Editing an antibody Fv against a DUF1877 family protein

The target was a DUF1877 family protein from Bacillaceae: MGYDISLYKIPTKLKDQYINEDDLYDIAYGDDDENYLLAYTNFSMGNPKSSDFAEVFDIFLTNNDYFKIYKMSDYHEAKSRLQTMDIDDGLLERINKFLNIIENELNKGEIIFFCCG

The starting Fv, with heavy (H:) and light (L:) chains each numbered sequentially, was: VH: DVQLQESGPSLVKPSQTLSLTCSVTGDSVSSKAWSWIRKFPGNRLEYMGYVNKHGNAGYNPSLKSRISITRDTSKNQYYLDLNSVTTEDTATYYCANGLLSYWGQGTLVTVSA VL: DIVLTQSPATLSVTPGNSVSLSCRASQSVGEYLHWYQQKSHESPRLLIKFVSDLASGIPSRFSGSGSGTDFTLSINSVETEDFGMYFCQQDYQPPYTFGGGTKLEIK

This is the structural model for those sequences.
């Protein structure tokens, strides 16, 4: 048992619309979810590294569906929070992989979101 | 919403230690980093340092030998100790969160003989 | 240390007019430049984060622009409630620093 953390992009057809939680659910749990999945990681229940990961990205870890649309300001806040955190090298590598994907996709004009659960 | 409140003496004598408390509500001191900032007469702001979720601190090099920032997670408080103060340490002291988006109301500390 | 130089030190304006406040960094701070307002007897209030992103609850008459070393806070149609001190702040690298401030006062 543990936490699954995924990063998804929004389909192009939805980018100019109001996006609600049902839309995010349908993307993350739909038949075509592989087409929108950008990144994935997981943590065993009770692993203290999960709380550090959650702090960096300001996400809530849960086994009940959680979604957070991620904007460029959220990316910059994550970078700022890292400056005051003690992160081991292995976790930092995982965090940096997510940060790089987030930056690249946001620079392309994509709308992206975290899914936990 | 996060609320922060400074407390401590308003008058400290030179060479003594200035000690302040920040009480946090609406969030946990153990979940993220927390900061101290001061504002001198003449409107100059100085970032003093932080304590992070693991209890480790980082300090402005200008204060490094005199400053200590610590916390008590059971009281949900964190603290500033500034040793060997002079009149140049007279300032309004603020506590704030790590991103400096939530600030306390500030407490004026005067260092005077 | 990264020095942030704000100009002018004092700016007198008639309500309804527009103003721009300058902040110049001694080296590039990327997007890690923020603006704060501080009125008399109040704590600083975050206005703009990351150069141009309005903080929650801040009126749209405030805007920010710039990049690298040269940044501007603009206020369209200044209101009487806007008078006070304005500070820029960088968190690009420690130690984090603030500008010397610009006082916005009624003309």
């Amino acid at each position: 048992m543990g936490y699954d953390i995924s990063l998804y992009k929004i389909p192009t057809k939805l980018k100019d619309q109001y996006i609600n939680e049902d839309d995010l659910y349908d993307i993350a749990y739909g038949d075509d979810d592989e087409n929108y999945l950008l990144a994935y990681t997981n943590f065993s229940m009770g692993n203290p590294k999960s709380s550090d990961f959650a702090e960096v990205f300001d996400i809530f870890l849960t086994n009940n569906d959680y979604f957070k649309i991620y904007k460029m300001s959220d990316y910059h806040e994550a970078k700022s929070r890292l400056q005051t955190m003690d992160i081991d090298d292995g976790l930092l590598e995982r965090i940096n992989k997510f940060l790089n994907i987030i930056e690249n996709e946001l620079n392309k004009g994509e709308i992206i979101f975290f899914c936990c659960g | 919403d996060v609320q922060l409140q400074e407390s401590g003496p308003s008058l400290v004598k030179p060479s003594q230690t200035l000690s302040l408390t920040c009480s946090v509500t609406g969030d946990s001191v153990s979940s993220k980093a927390w900061s101290w900032i001061r504002k001198f007469p003449g409107n100059r702001l100085e970032y003093m340092g932080y304590v992070n979720k693991h209890g480790n601190a980082g300090y402005n090099p200008s204060l490094k030998s005199r400053i200590s920032i610590t916390r008590d997670t059971s009281k949900n408080q964190y603290y500033l100790d500034l040793n060997s103060v002079t009149t140049e340490d007279t300032a309004t002291y603020y506590c704030a969160n790590g991103l400096l988006s939530y600030w306390g109301q500030g407490t004026l500390v005067t260092v005077s003989a | 240390d990264i020095v942030l130089t704000q100009s002018p030190a004092t700016l007198s304006v008639t309500p309804g007019n527009s103003v721009s406040l300058s902040c110049r960094a001694s080296q590039s701070v990327g997007e890690y430049l923020h603006w704060y307002q501080q009125k008399s007897h109040e704590s600083p209030r975050l206005l703009i984060k990351f150069v141009s992103d309005l903080a929650s609850g801040i009126p749209s008459r405030f805007s920010g622009s710039g990049s690298g070393t040269d940044f501007t806070l603009s206020i369209n149609s200044v209101e009487t409630e806007d008078f006070g001190m304005y500070f820029c702040q960088q968190d690009y690298q420690p130690p984090y620093t603030f500008g010397g401030g610009t006082k916005l006062e009624i003309k």

All structures and binding outcomes here were computed predictions, and none came from an experiment.

The first design carried H:L99M, and predicted affinity fell sharply against the starting Fv, which remained the template. In CDR-H3, H:Leu99 had rested against the target's Glu77 and Arg81. The methionine variant could not be placed reliably, so it is only an inference that a compact, branched side chain fitted better than a long, flexible one.

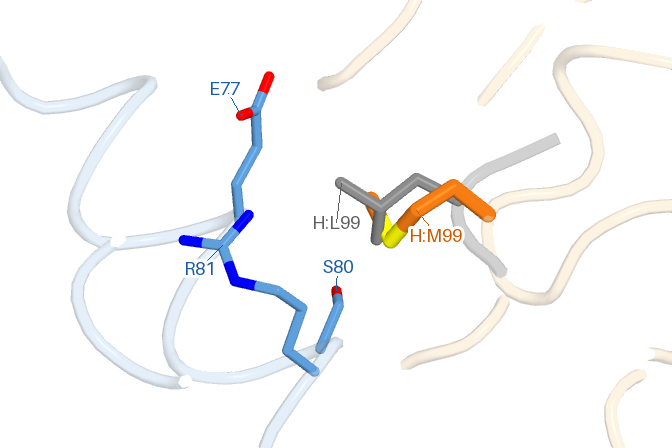
H:L99M is shown with the old side chain in gray, the new one in orange, and target residues Glu77, Ser80 and Arg81 in blue. Throughout, dashed lines are the polar contacts of just the one model drawn; only those that persist from model to model count as bonds in the text.

H:N56D, in CDR-H2, gave a large predicted loss. H:Asn56 had lain against the target's Asp86 and hydrogen-bonded to it. No dependable pose emerged for the variant, but replacing an amide donor with a carboxylate would plausibly turn that bond into a repulsion.

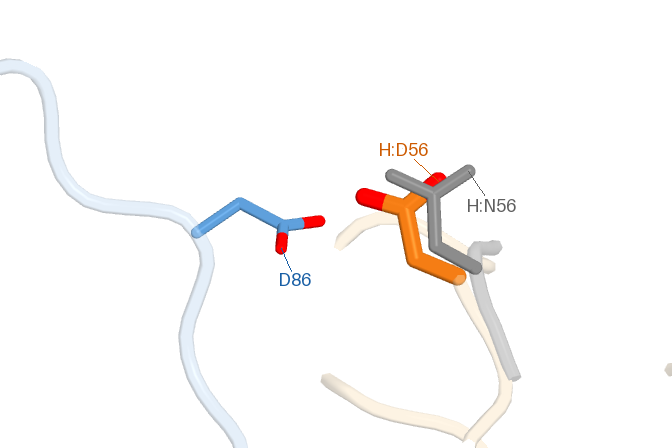
H:N56D is shown beside target Asp86, with the variant laid onto the template's pose.

With L:Y96L in CDR-L3, computed binding went down. L:Tyr96 had only grazed the target's Ser80, Gln83 and Thr84, and the leucine complex was too uncertain to interpret. A smaller side chain may have fallen further short of this patch.

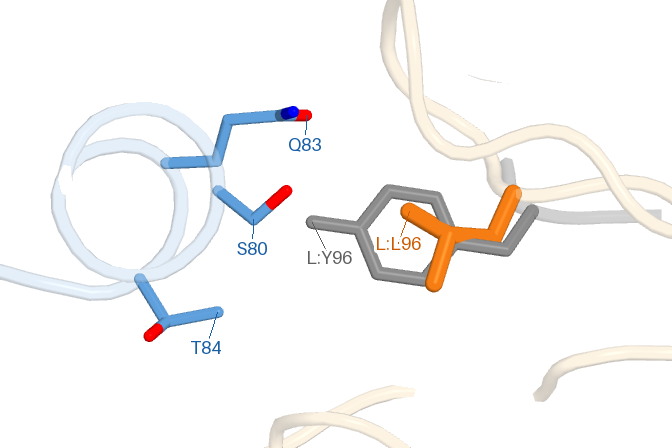
L:Y96L is shown with target Ser80, Gln83 and Thr84.

The CDR-L2 edit L:F50M made a much poorer predicted binder. L:Phe50 had packed against the target's His76 and Glu77. The variant had no trustworthy pose, though a flexible methionine would probably cover that helical surface less well than a flat, rigid ring.

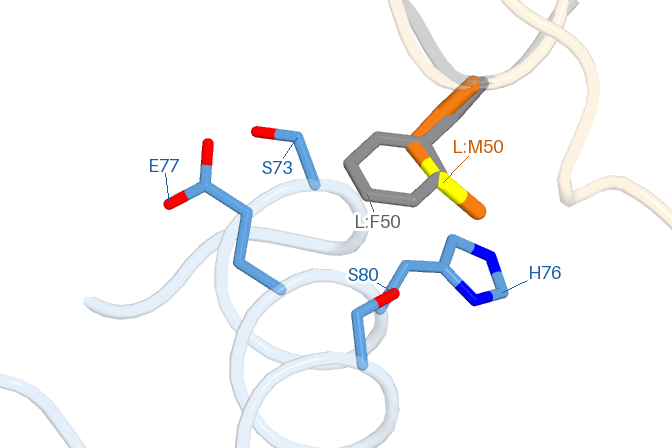
L:F50M is overlaid on the template's pose, near target Ser73, His76, Glu77 and Ser80.

L:Y96W increased predicted affinity, and this design became the template. Where tyrosine had scarcely reached the target, L:Trp96 packed against its Gln83 and Thr84 and hydrogen-bonded to Gln83. H:Leu99 also gained contact with target Ser80. The larger indole, with its NH donor, apparently bridged a gap that tyrosine and leucine could not.

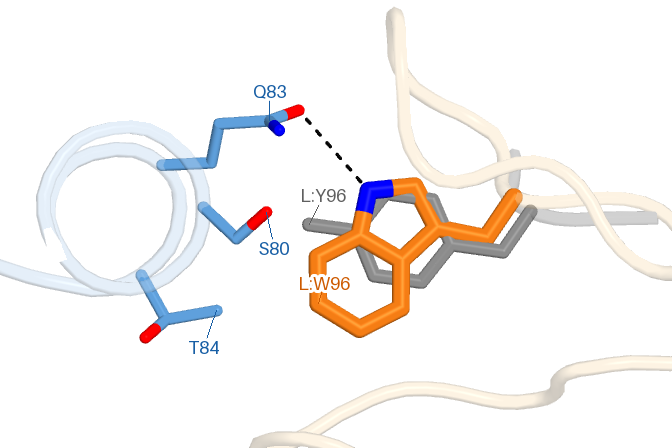
L:Y96W is shown with target Ser80, Gln83 and Thr84.

H:K32G, in CDR-H1, was strongly disfavored by the calculation. H:Lys32 had made only glancing contact with the target's Glu55, and the glycine variant could not be positioned with confidence. So marginal a contact did not explain so large a loss.

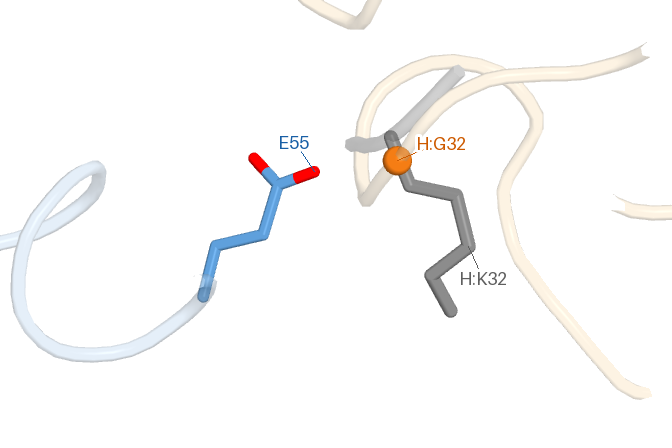
H:K32G is shown near target Glu55.

H:H54S, in CDR-H2, brought a predicted gain and was carried into the template. H:His54 had hydrogen-bonded to the target's Asp52, whereas H:Ser54 merely brushed target Asp86. The contacts did not account for the improvement, although a small residue may have sat more comfortably in this loop.

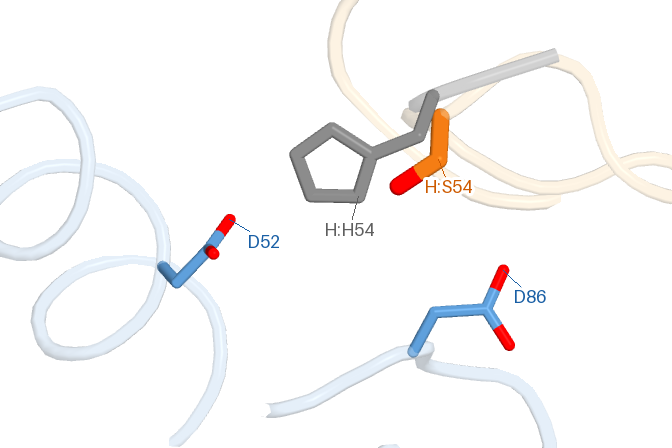
H:H54S is shown with target Asp52 and Asp86.

Computed binding dropped steeply with H:L99H. Leucine had spanned the target's Glu77, Ser80 and Arg81, while histidine packed only against Ser80 and hydrogen-bonded to its backbone. Elsewhere, H:Lys53 lost a hydrogen bond to target Ser51, L:Asp91 lost its bond to target Ser80, and L:Phe50 came away from target Ser73. Together with the methionine result, this suggested that leucine's shape helped seat the wider interface.

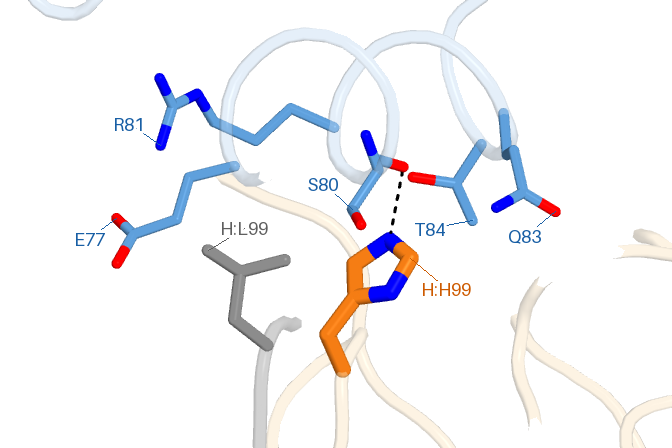
H:L99H is shown among target Glu77, Ser80, Arg81, Gln83 and Thr84.

The charge reversal H:K53D, in CDR-H2, produced a large predicted loss. H:Lys53 had formed salt bridges with the target's Asp52 and Glu55 and hydrogen bonds to the side chain and backbone of its Ser51. Aspartate still touched Glu55, but it gave up those bonds and put a negative charge beside both acids, which presumably repelled it.

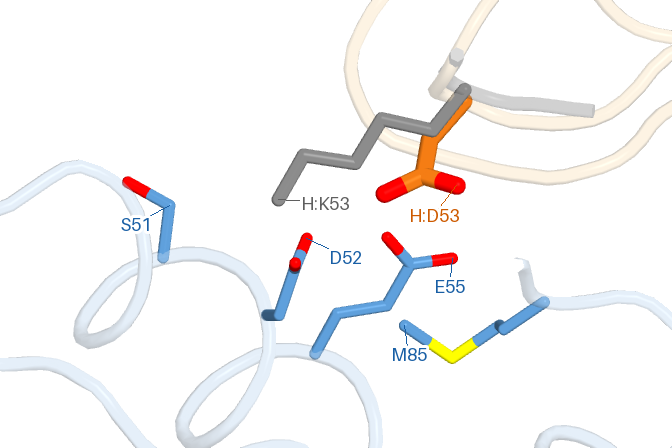
H:K53D is shown with target Ser51, Asp52, Glu55 and Met85.

L:Y32F, in CDR-L1, decreased predicted affinity. Phenylalanine kept the tyrosine's packing against the target's His76 and Lys79 but lacked the hydrogen bond to His76. L:Phe50 also lost contact with target Ser73, while H:Lys53 gained packing against target Asp52. The missing hydroxyl was the likeliest cause.

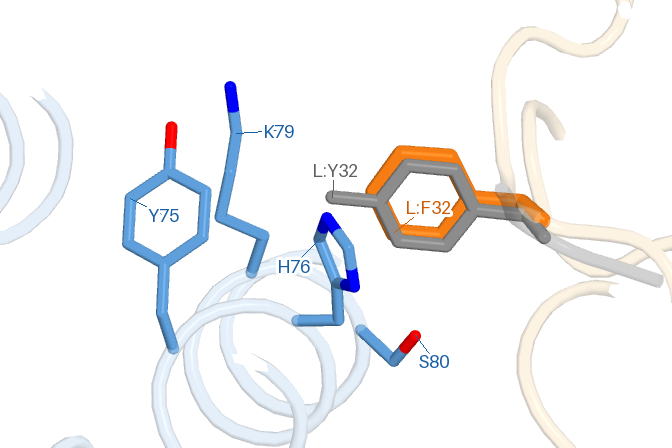
L:Y32F is shown with target Tyr75, His76, Lys79 and Ser80.

L:Q93A left computed binding about where it was, and the template stood. Glutamine and alanine at this CDR-L3 position both only skimmed the target's Gln83, so the amide seemed to contribute little.

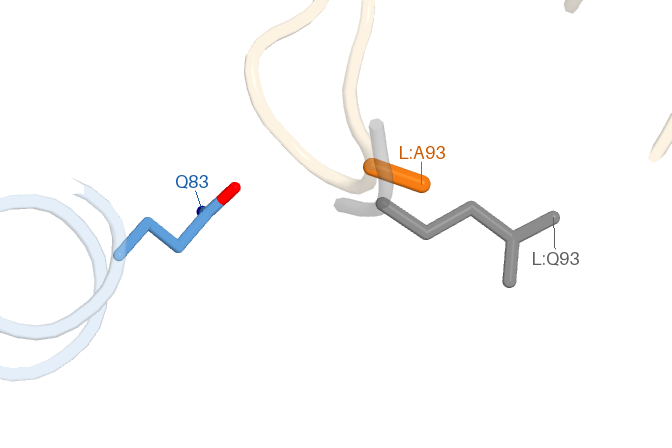
L:Q93A is shown beside target Gln83.

The calculation was largely indifferent to L:D53E in CDR-L2, and the edit was not kept. Either acid hydrogen-bonded to the target's Ser73, suggesting that this contact could accommodate an extra methylene without profiting from it.

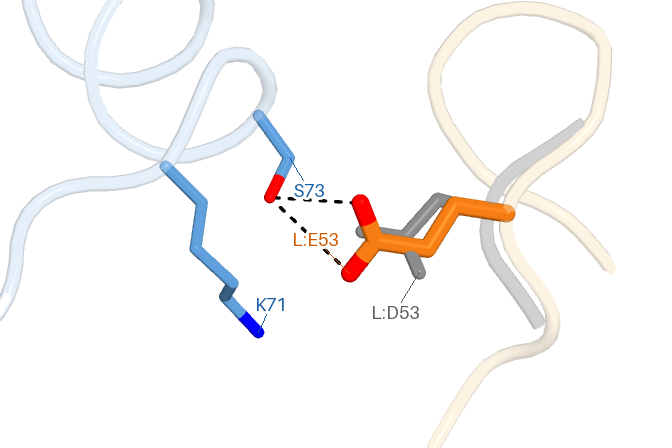
L:D53E is shown with target Lys71 and Ser73.

H:N56D, now made on the template containing L:Trp96 and H:Ser54, gave a poorer predicted binder. This time the pose could be read. Aspartate lay against the target's Asp86 without the asparagine's hydrogen bond, bringing like charges together and supporting the earlier inference of repulsion.

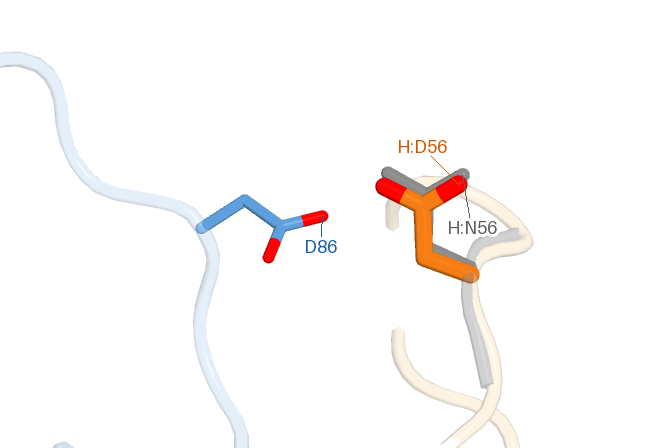
H:N56D is shown next to target Asp86.

With L:F50Y, predicted affinity was essentially unchanged, and the template retained phenylalanine. Tyrosine still covered the target's His76 and Glu77, and it exchanged packing against target Ser73 for a hydrogen bond to target Ser80. Set beside the methionine design, this pointed to the aromatic ring as the important feature.

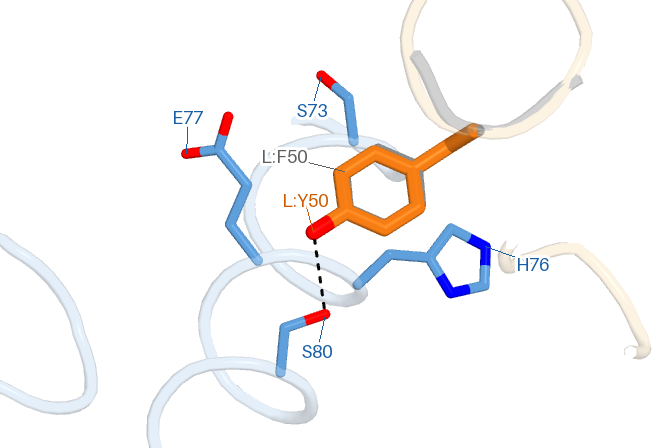
L:F50Y is shown with target Ser73, His76, Glu77 and Ser80.

L:Y32T was disfavored by the calculation. Threonine still touched the target's His76, but the hydrogen bond to it and the packing against target Lys79 were gone. A new contact between L:Pro94 and target Gln83 evidently did not compensate. Since neither a bare ring nor a short hydroxyl-bearing side chain matched tyrosine, the site seemed to need a hydroxyl held at the ring's full reach.

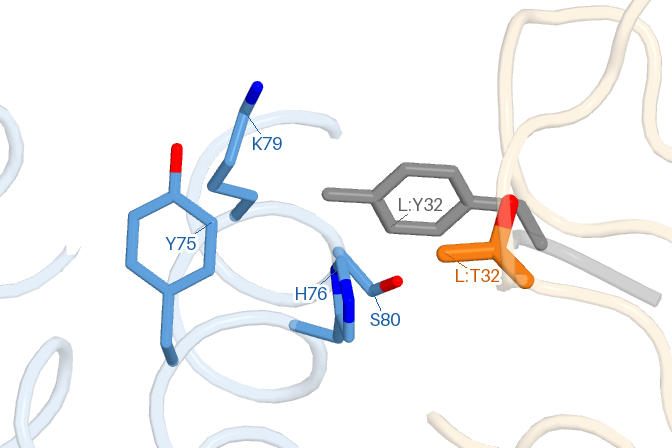
L:Y32T is shown with target Tyr75, His76, Lys79 and Ser80.

H:S31N, in CDR-H1, made no appreciable difference to computed binding and was set aside. Both residues sat at the fringe of the target's Glu55. H:Lys53 lost its salt bridge to that glutamate and its bond to the backbone of target Ser51, and the contacts did not reveal why this cost so little.

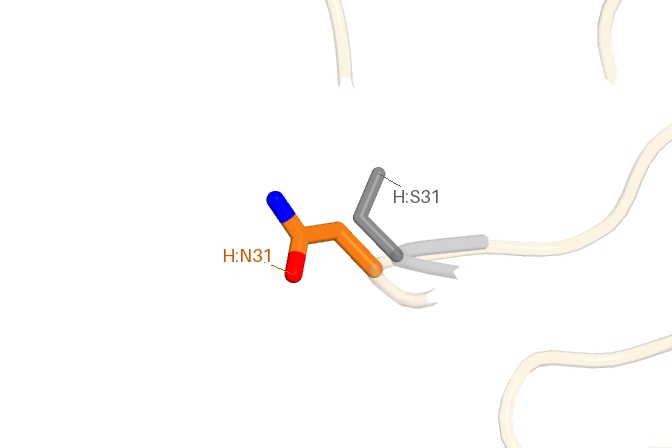
H:S31N is shown with no target residue near enough to be drawn.

With L:D91N in CDR-L3, computed binding went up, and the design became the template. Like the aspartate, L:Asn91 hydrogen-bonded to the target's Ser80 and, through its own backbone, to target Gln83. The unchanged contacts left the gain unexplained. A neutral amide may have been cheaper to bury than a carboxylate, particularly against a fairly acidic surface.

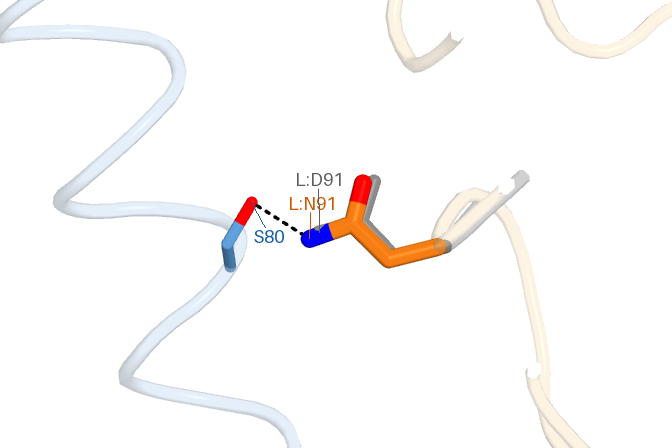
L:D91N is shown beside target Ser80.

H:K32G, repeated on this template, left predicted affinity about level and was not adopted. Lysine and glycine alike made only marginal contact with the target's Glu55. The earlier large loss, seen before H:H54S and L:D91N were present, may therefore have reflected that background or an uncertain model more than a need for lysine.

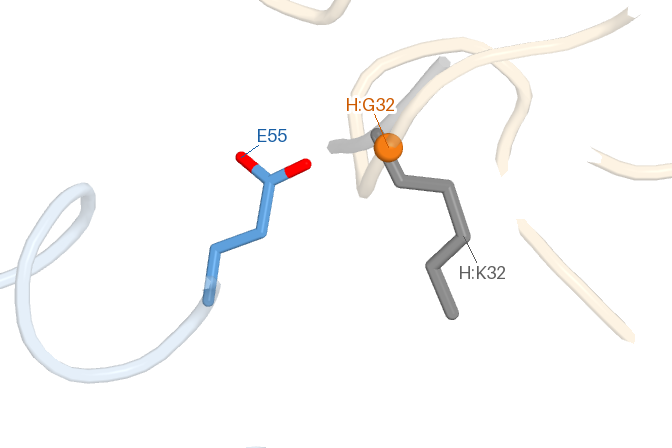
H:K32G is shown with target Glu55.

The best design overall combined H:H54S/L:D91N/L:Y96W. It was a far better predicted binder than the starting Fv, and its interface was modelled with confidence.

Its sequence was: VH: DVQLQESGPSLVKPSQTLSLTCSVTGDSVSSKAWSWIRKFPGNRLEYMGYVNKSGNAGYNPSLKSRISITRDTSKNQYYLDLNSVTTEDTATYYCANGLLSYWGQGTLVTVSA VL: DIVLTQSPATLSVTPGNSVSLSCRASQSVGEYLHWYQQKSHESPRLLIKFVSDLASGIPSRFSGSGSGTDFTLSINSVETEDFGMYFCQQNYQPPWTFGGGTKLEIK

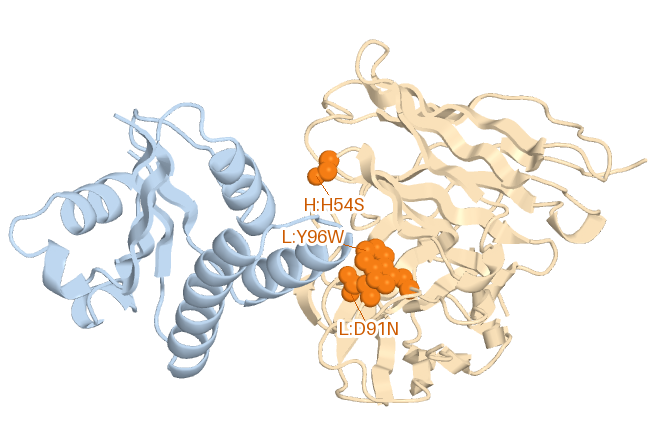
The whole final complex is shown with the target in pale blue, the binder in pale orange, and the side chains of H:H54S/L:D91N/L:Y96W as orange spheres.

Along the target's helix from Ser73 to Thr84, the predictions favored close packing supported by hydrogen bonds. That meant L:Tyr32, with both ring and hydroxyl, at target His76 and Lys79, and either L:Phe50 or L:Tyr50 over target His76 and Glu77. It also meant the branched H:Leu99 against target Glu77, Ser80 and Arg81, the neutral L:Asn91 at target Ser80, and the large L:Trp96 at target Gln83 and Thr84. The salt bridge from L:Lys49 to target Glu77 and the contacts of L:Glu31, H:Tyr50 and H:Asn52 persisted, but no edit tested them.

At the target's acidic residues, the predictions favored a positive charge or a neutral donor: H:Lys53 facing Asp52 and Glu55, and H:Asn56 facing Asp86, with the small H:Ser54 preferred to histidine in the same loop. They tolerated the edits tried at H:Ser31, L:Asp53 and L:Gln93, and were mixed on H:Lys32. They disfavored placing aspartate opposite the target's acids, trading the light chain's contacting aromatics for nonaromatic side chains, and replacing H:Leu99 with methionine or histidine.